Q: What is the target, and where does the binder sit?

A: It is a type IV secretion system protein from Burkholderiaceae, possibly a single domain. The binder, a 122-residue nanobody, covers a patch of helices and loops mixing hydrophobic and charged side chains. All structures and outcomes here are computed, not measured.

Q: Here is the target sequence: MVKQLAAYNPDDQAKRTAIKQDVEHWFTIEPVLTDDIRTSRLAKNINAVKAKMIGNAKNQFASWISDDKPFDQITTNPKLVREPKVTNVSLLEDSTVVVEFTTSTRQSPADKPVEVRFALTMRYQIIPPTAEDVLGTNPYGLYYPFFTLQKTGA

And the starting nanobody: QVQLQESGGGLVQAGGSLRLSCAASGTNLILNDPGWYRQAPGKEREFVATIVDRTKIFYADSVKGRFTISRDNAKNTVYLQMNSLKPEDTAVYYCAVDEPADGTVVTFELYWGQGTQVTVSS

Backbone model:
Amino acid sequence: MVKQLAAYNPDDQAKRTAIKQDVEHWFTIEPVLTDDIRTSRLAKNINAVKAKMIGNAKNQFASWISDDKPFDQITTNPKLVREPKVTNVSLLEDSTVVVEFTTSTRQSPADKPVEVRFALTMRYQIIPPTAEDVLGTNPYGLYYPFFTLQKTGA
Amino acid sequence: QVQLQESGGGLVQAGGSLRLSCAASGTNLILNDPGWYRQAPGKEREFVATIVDRTKIFYADSVKGRFTISRDNAKNTVYLQMNSLKPEDTAVYYCAVDEPADGTVVTFELYWGQGTQVTVSS
């Protein structure tokens, strides 16, 4: 009897869930509850997303950080909150995903939030996760070699 | 101070091979995600190959099966073996590594080498 090795390929629902979570970690700004922002949940979540960026996406993510300045924003205004809401995750045939989402940002609890609409297009690659990946932040072995982020409305 | 120095570029005929080297100082390539990138005239810099999380290797589709990234940990050096070269592989090849955290909140800048020219003639 010949035993065939199964190719690793998580189902589409697992991919959509993992990608949605990455976008949520990427775009959320929430209060820092520690004395050191480097140990904050914001830093942990953004670094988990950074760890999945490969190739050109490393440069693109660095450029996004430089433009968006999420750590500077929360340092300058500790009451600032930004909440993403993913409205759609579309997996395409060529290992491309389009994530449609909004962000809702307020400078304080009393302020009316400012809403912005985005489309995030990403290429992705999947490698079978190690035991360390499963216990950590990448249980599906998901990596992003390229993305574009487009503001589609306000 | 992170410093990266590429070498091994040159002129080669189509179908030929070259091996690029990137020697690093001021950082440990095992602890960072080293990668190779290239920039052809009139084009934006593009990803070629990287080693992620010490052991995970990724290639651009255009070079899969032809290029191999590797490293020598004792020499703190990453390599790019380029086989079956095509004229469209002509570019300046750069190595890069993640910037280490520096005491600001979080930094995501890459450190780049000076580049080495690869020219593939038909």

How do they meet?

A: Numbering runs sequentially along each chain, not by an antibody scheme. The binder's CDR2 lies against the target's Ile54 and Tyr143, its framework meets Gly55 and Asn56, and CDR3 rests on the helices around Lys50 and Ile65. CDR1 and CDR3 both reach the target's Lys58. Each variant changes the running best, initially this design, and is compared with it.

Q: If we introduced Val105→Ser, should we expect the binder to improve?

A: Yes, improvement is expected. In CDR3, valine only grazes the target's Arg38 and Phe71. With serine, the position makes a backbone hydrogen bond to the target's Asn47, and the binder's Asp98 gains a salt bridge to the target's Lys50. A smaller, polar residue may let the loop settle better. This becomes the running best.

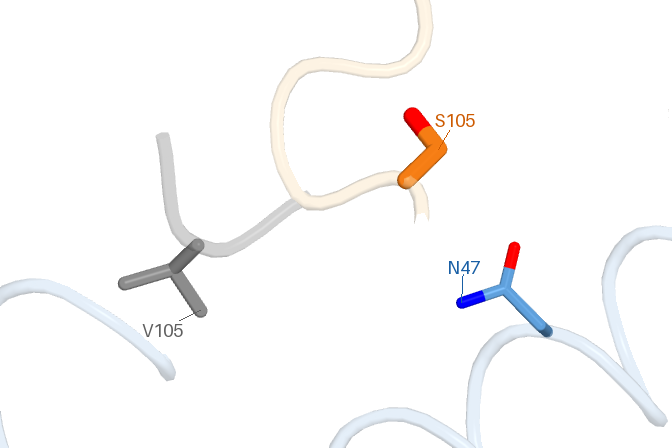
Val105→Ser near the target's Asn47, with the old binder overlaid on the new pose, the old side chain gray, the new orange and target residues blue. In every panel, a dashed line is a polar contact in that particular model; some don't hold up in repeat predictions, and the text doesn't count them.

Q: Say we engineered Leu31→Ile + Pro100→Val + Gly103→Arg + Val106→Leu. Gain, loss, or no real change?

A: No real change is predicted, so none is kept. Position 31 in CDR1 and position 100 in CDR3 make no lasting contact either way. Arg103 gives up glycine's backbone hydrogen bond to the target's Asn47 and only brushes Arg38, while Leu106 meets Arg38 and Phe71 as valine does. The binder's Phe108 gains packing, but Asp98 loses its salt bridge to the target's Lys58. These effects may cancel.

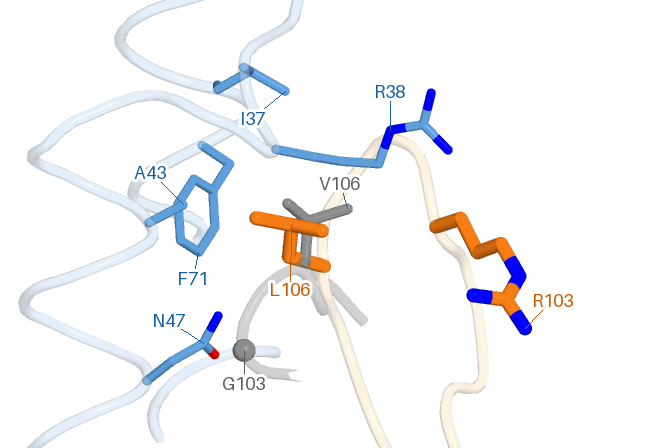
Val106→Leu and Gly103→Arg with the target's Arg38, Asn47 and Phe71.

Q: Is Gly103→Asn expected to enhance or reduce affinity?

A: It is expected to reduce it. The backbone hydrogen bond to the target's Asn47 disappears, and asparagine finds no replacement. The binder's Asp61 gains a salt bridge to the target's Arg123, but Asp33, Asp98 and Phe108 all lose some packing, suggesting a shifted fit. Glycine stays.

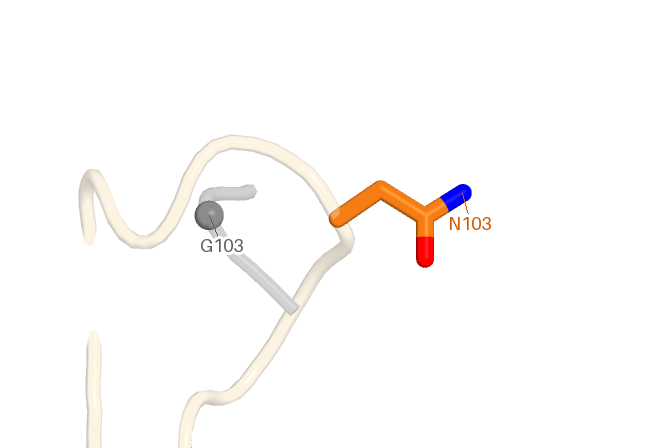
Gly103→Asn, with the old binder overlaid on the new pose and no target residue close enough to draw.

Q: Does Phe108→Trp improve affinity?

A: No, predicted affinity drops. This CDR3 phenylalanine nestles among the target's Ile46, Asn47, Lys50, Phe61, Ile65 and Phe71, a largely hydrophobic pocket. Tryptophan keeps these neighbors except Phe61. Its larger ring may fit less comfortably, though the contacts differ too little to be sure. Phenylalanine stays.

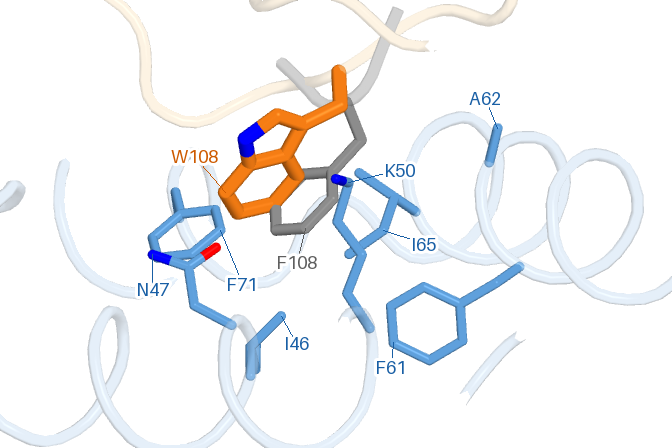
Phe108→Trp among the target's Ile46, Lys50, Phe61, Ile65 and Phe71.

Q: By your best estimate, does Phe58→Met strengthen, weaken or preserve binding?

A: It weakens it, by this estimate. The binder's Phe58, in CDR2, spreads across the target's Ile54, Gln125, Ile127 and Tyr143. Methionine holds only Ile54. It is hydrophobic too, but a flexible chain probably cannot cover this surface as a flat ring does. New packing between the binder's Ala101 and the target's Ala51 does not compensate, and the change is dropped.

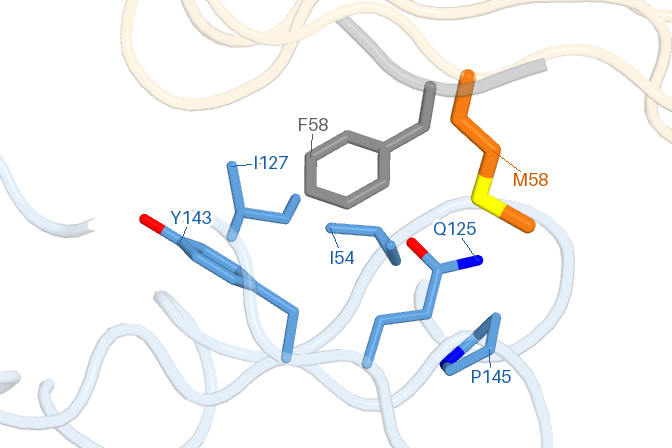
Phe58→Met beside the target's Ile54, Gln125, Ile127 and Tyr143.

Q: If we introduced Phe58→Leu, should we expect improvement?

A: No, expect a steep decline. Leucine also retains only the target's Ile54, and the binder's Val52, Asp33 and Asp98 lose packing as well. Its branched shape may unsettle the surrounding interface. The running best stands.

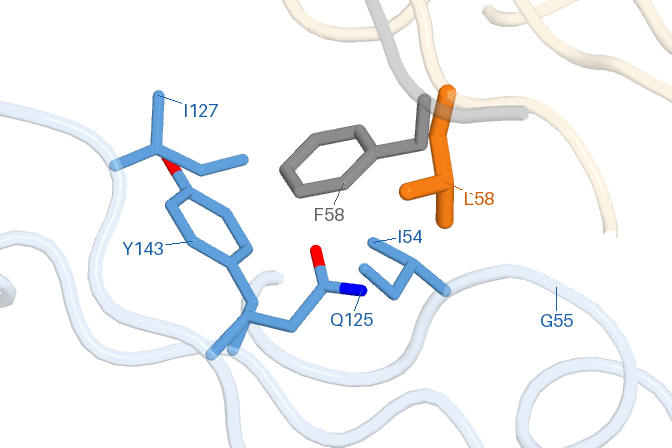
Phe58→Leu with the target's Ile54, Gly55, Gln125, Ile127 and Tyr143.

Q: Say we engineered Phe108→Ile. Gain, loss, or no real change?

A: A large predicted loss. Of the pocket's lining, isoleucine packs against only the target's Lys50, and the binder's Val52 slips off the target's Ile54. A short, branched side chain seems unable to reach the hydrophobic walls, so Phe108 remains.

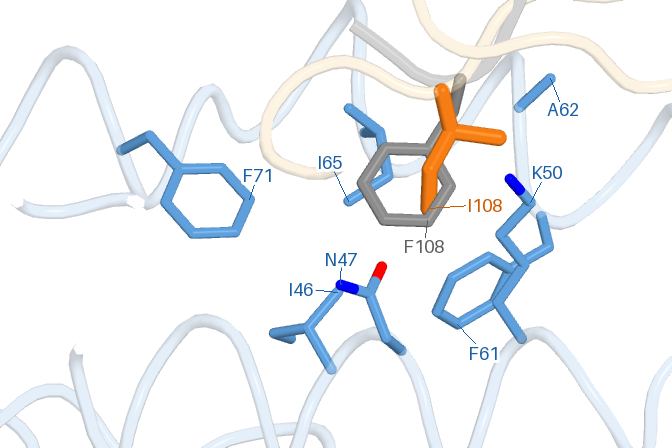
Phe108→Ile among the target's Ile46, Lys50, Phe61, Ile65 and Phe71.

Q: Is Arg54→Leu + Phe58→Asn + Phe108→Tyr + Leu110→Tyr expected to enhance or reduce affinity?

A: It is expected to reduce it sharply, and the variant has no reliable placement on the target. Beforehand, the binder's Arg54 in CDR2 only skims the target's Glu132, and Leu110 in CDR3 lightly touches Lys58, Asn59 and Ala62. Replacing both well-packed phenylalanines with more polar residues is a plausible cause, but the changes cannot be judged separately. All are discarded.

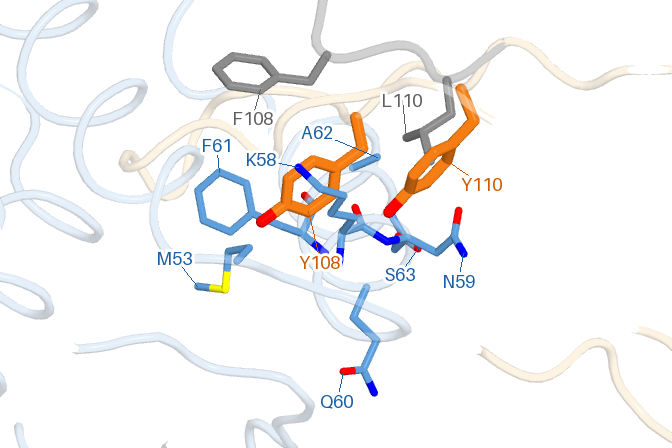
Phe108→Tyr and Leu110→Tyr, overlaid on the earlier design's pose, near the target's Lys58, Asn59, Phe61 and Ala62.

Q: Does Phe58→Ala improve affinity?

A: No, modelled affinity falls, and alanine is not kept. Its methyl group scarcely reaches the target's Ile54, Gln125 and Ile127, and Tyr143 is lost, again suggesting that the ring's coverage matters. The contacts do not clearly explain why alanine costs less than leucine.

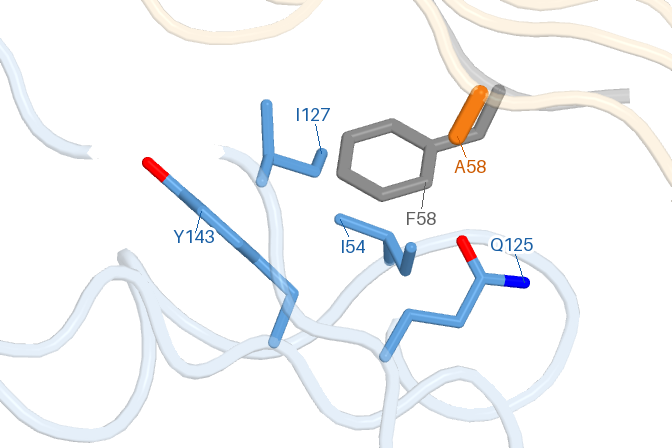
Phe58→Ala facing the target's Ile54, Gln125, Ile127 and Tyr143.

Q: What is your estimate for Asp33→Pro: stronger, weaker or preserved binding?

A: Much weaker, by this estimate, with no dependable pose. This CDR1 aspartate packs against the target's Lys58 and forms a salt bridge with it. Proline removes the charge and constrains the backbone, right beside the binder's Pro34. Either effect could be responsible. Aspartate stays.

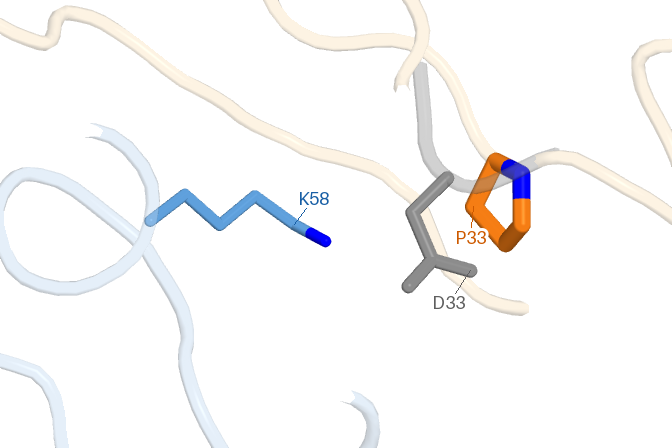
Asp33→Pro beside the target's Lys58.

Q: If we introduced Val52→Tyr + Asp98→Gly + Phe108→Leu + Leu110→Tyr, should we expect improvement?

A: No, expect a large decline, with the binder's position left uncertain. The variant puts a bulky ring where CDR2's Val52 meets the target's Ile54, removes the acid bridging the target's Lys50 and Lys58, shrinks the pocket-filling residue and enlarges the lightly engaged Leu110. No single change can be blamed, and none is carried forward.

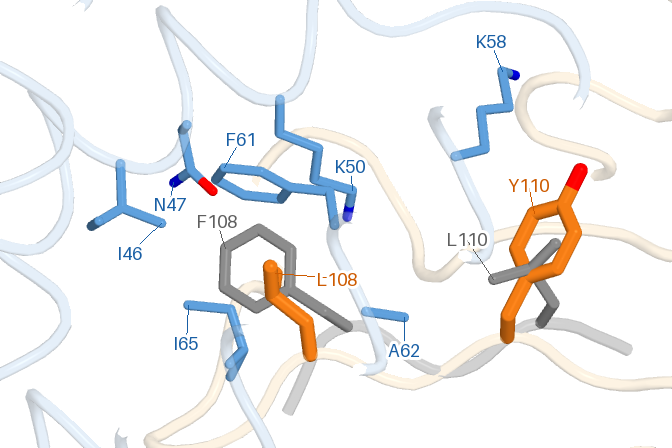
Phe108→Leu and Leu110→Tyr with the target's Ile46, Lys50, Lys58, Phe61 and Ile65.

Q: Say we engineered Asn28→Asp. Gain, loss, or no real change?

A: A predicted gain, making this the running best. Neither residue at this CDR1 position keeps contact with the target. Elsewhere, the binder's Val106 loses packing against the target's Arg38, and Phe108 against Phe61, so the contacts do not explain the gain. Extra negative charge might suit a site bearing lysines, but that is conjecture.

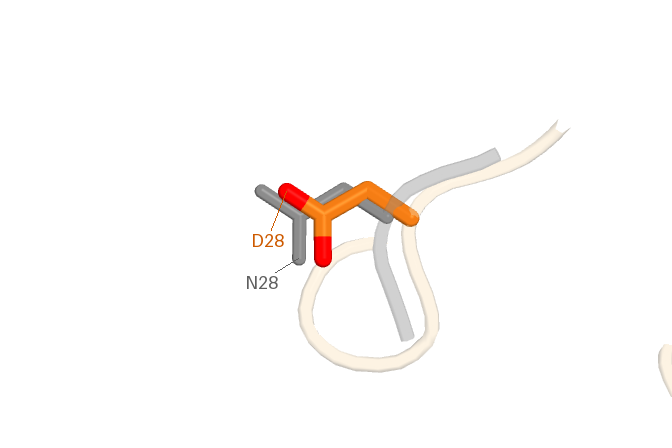
Asn28→Asp, with no target residue close enough to draw.

Q: Is Val106→Leu alone expected to enhance or reduce affinity?

A: It is expected to do neither. Valine rests against the target's Phe71, and the longer leucine also reaches Arg38, while the binder's Asp98 gains packing on the target's Lys58. More contact does not necessarily make a better design. Valine stays in the running best.

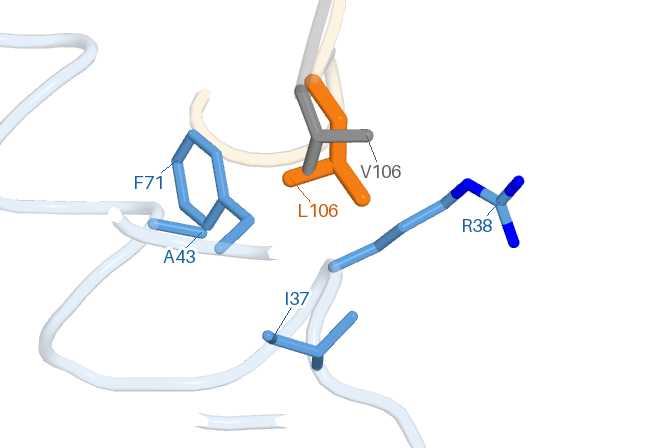
Val106→Leu near the target's Ile37, Arg38, Ala43 and Phe71.

Q: Does Asp33→Glu + Asp98→Ala + Val106→Arg + Thr107→Asn improve affinity?

A: No, predicted affinity drops steeply, and no trustworthy pose emerges. Glu33 lengthens one acid paired with the target's Lys58, and Ala98 removes the other, which also pairs with Lys50. Arg106 puts a positive charge where valine meets the target's Phe71, while Thr107 only grazes Ile65 before its change. Disrupted charge pairing is a plausible but unisolated cause. The set is dropped.

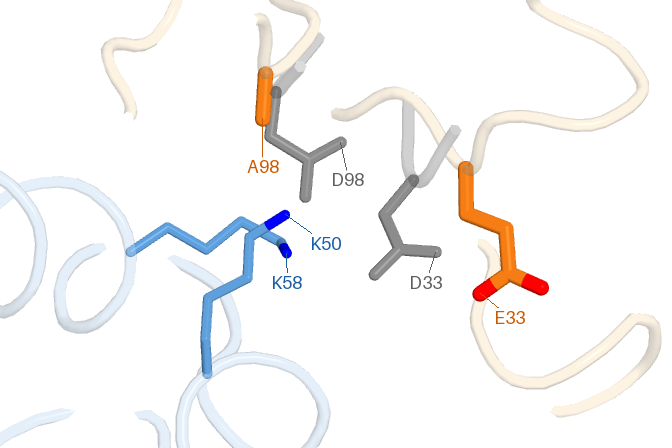
Asp33→Glu and Asp98→Ala, overlaid on the earlier design's pose, with the target's Lys50 and Lys58.

Q: By your best estimate, does Val52→Gly strengthen, weaken or preserve binding?

A: It weakens it greatly, by this estimate. Valine packs against the target's Ile54, whereas glycine has no side chain to offer. The binder's Asp98 also loses its salt bridge to the target's Lys50. An unfavorable pairing of the binder's Asp53 with the target's Asp133 disappears, but the gap and a looser CDR2 probably outweigh that relief. Valine stays.

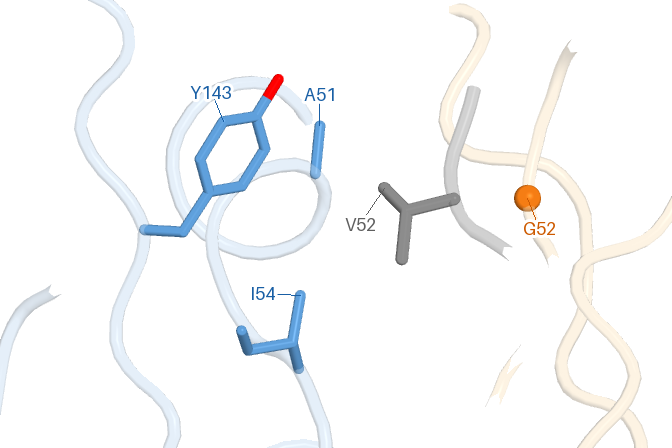
Val52→Gly near the target's Ala51, Ile54 and Tyr143.

Q: If we introduced Val52→Ile + Pro100→Val + Gly103→Glu + Val106→Leu, should we expect improvement?

A: Yes, improvement is expected, and all four enter the running best. Ile52 keeps the target's Ile54 and adds Tyr143, while Leu106 adds Arg38 to Phe71. Val100 just brushes the target's Lys50, which proline does not, and Glu103, like glycine in the preceding design, only grazes Asn47. The binder's Phe108 picks up the target's Phe61 and Ala62, though Leu110 loses Asn59. Fuller hydrophobic packing may help, but no single change earns the credit, and Leu106 alone makes little difference.

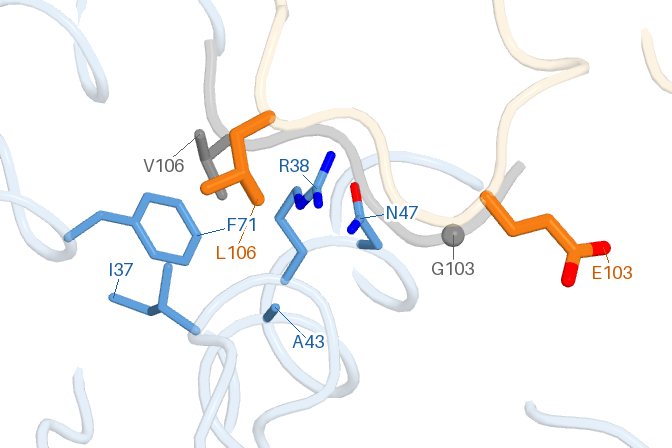
Val106→Leu and Gly103→Glu with the target's Arg38, Asn47 and Phe71.

Q: Say we engineered Pro34→Val. Gain, loss, or no real change?

A: No real change is predicted. Neither residue at this CDR1 position engages the target consistently. The binder's Lys56 gains packing against the target's Ile127, with no evident benefit, so proline stays.

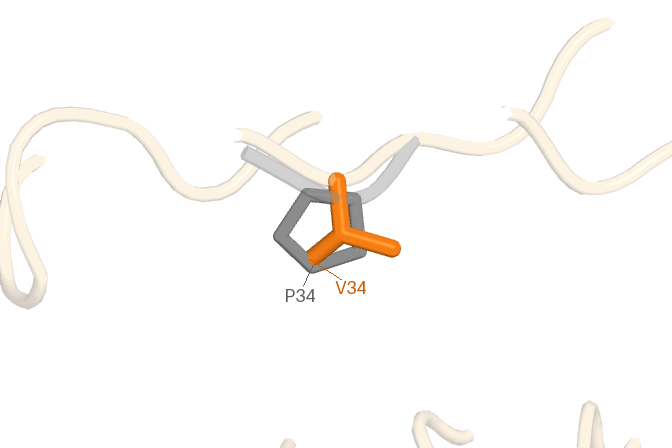
Pro34→Val, with no target residue close enough to draw.

Q: Which design is best overall?

A: The one carrying Asn28→Asp + Val52→Ile + Pro100→Val + Gly103→Glu + Val105→Ser + Val106→Leu. It is predicted to be far better than the start, with a confidently modelled interface.

Its sequence is: QVQLQESGGGLVQAGGSLRLSCAASGTDLILNDPGWYRQAPGKEREFVATIIDRTKIFYADSVKGRFTISRDNAKNTVYLQMNSLKPEDTAVYYCAVDEVADETSLTFELYWGQGTQVTVSS

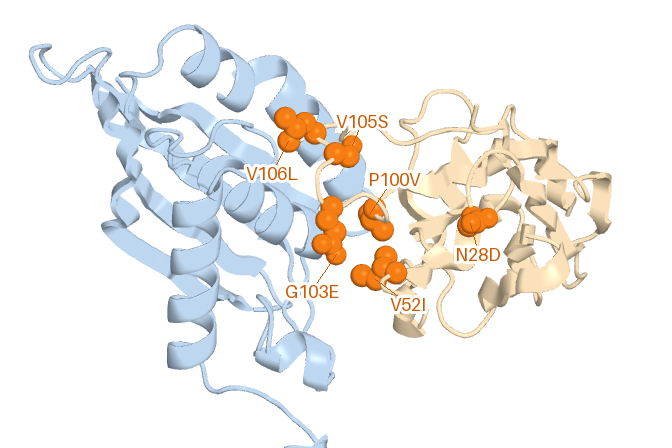
The whole final complex, with the target pale blue, the binder pale orange and side chains that differ from the start as orange spheres.

Q: What does this target want from a binder?

A: The predictions favor phenylalanine at two binder positions: 58, across the target's Ile54, Gln125, Ile127 and Tyr143, and 108, in the pocket formed by Ile46, Lys50, Phe61, Ala62, Ile65 and Phe71. They also favor valine or isoleucine at binder position 52 against the target's Ile54, and aspartates at 33 and 98 facing its Lys58 and Lys50. Ser105 helps, as does Asp28 for unclear reasons, while 106 accepts valine or leucine.

The binder's framework Tyr37 and Phe47 hydrogen-bond to the target's Gly55 and Asn56, and its Lys56 pairs with the target's Asp133 and Tyr143, although no variant tests these residues.

The predictions argue against swapping either key phenylalanine for an aliphatic side chain, enlarging 108 to tryptophan, emptying 52, or placing proline at 33 or asparagine at 103. They favor keeping the rings and charge pairs intact while refining the loops around them.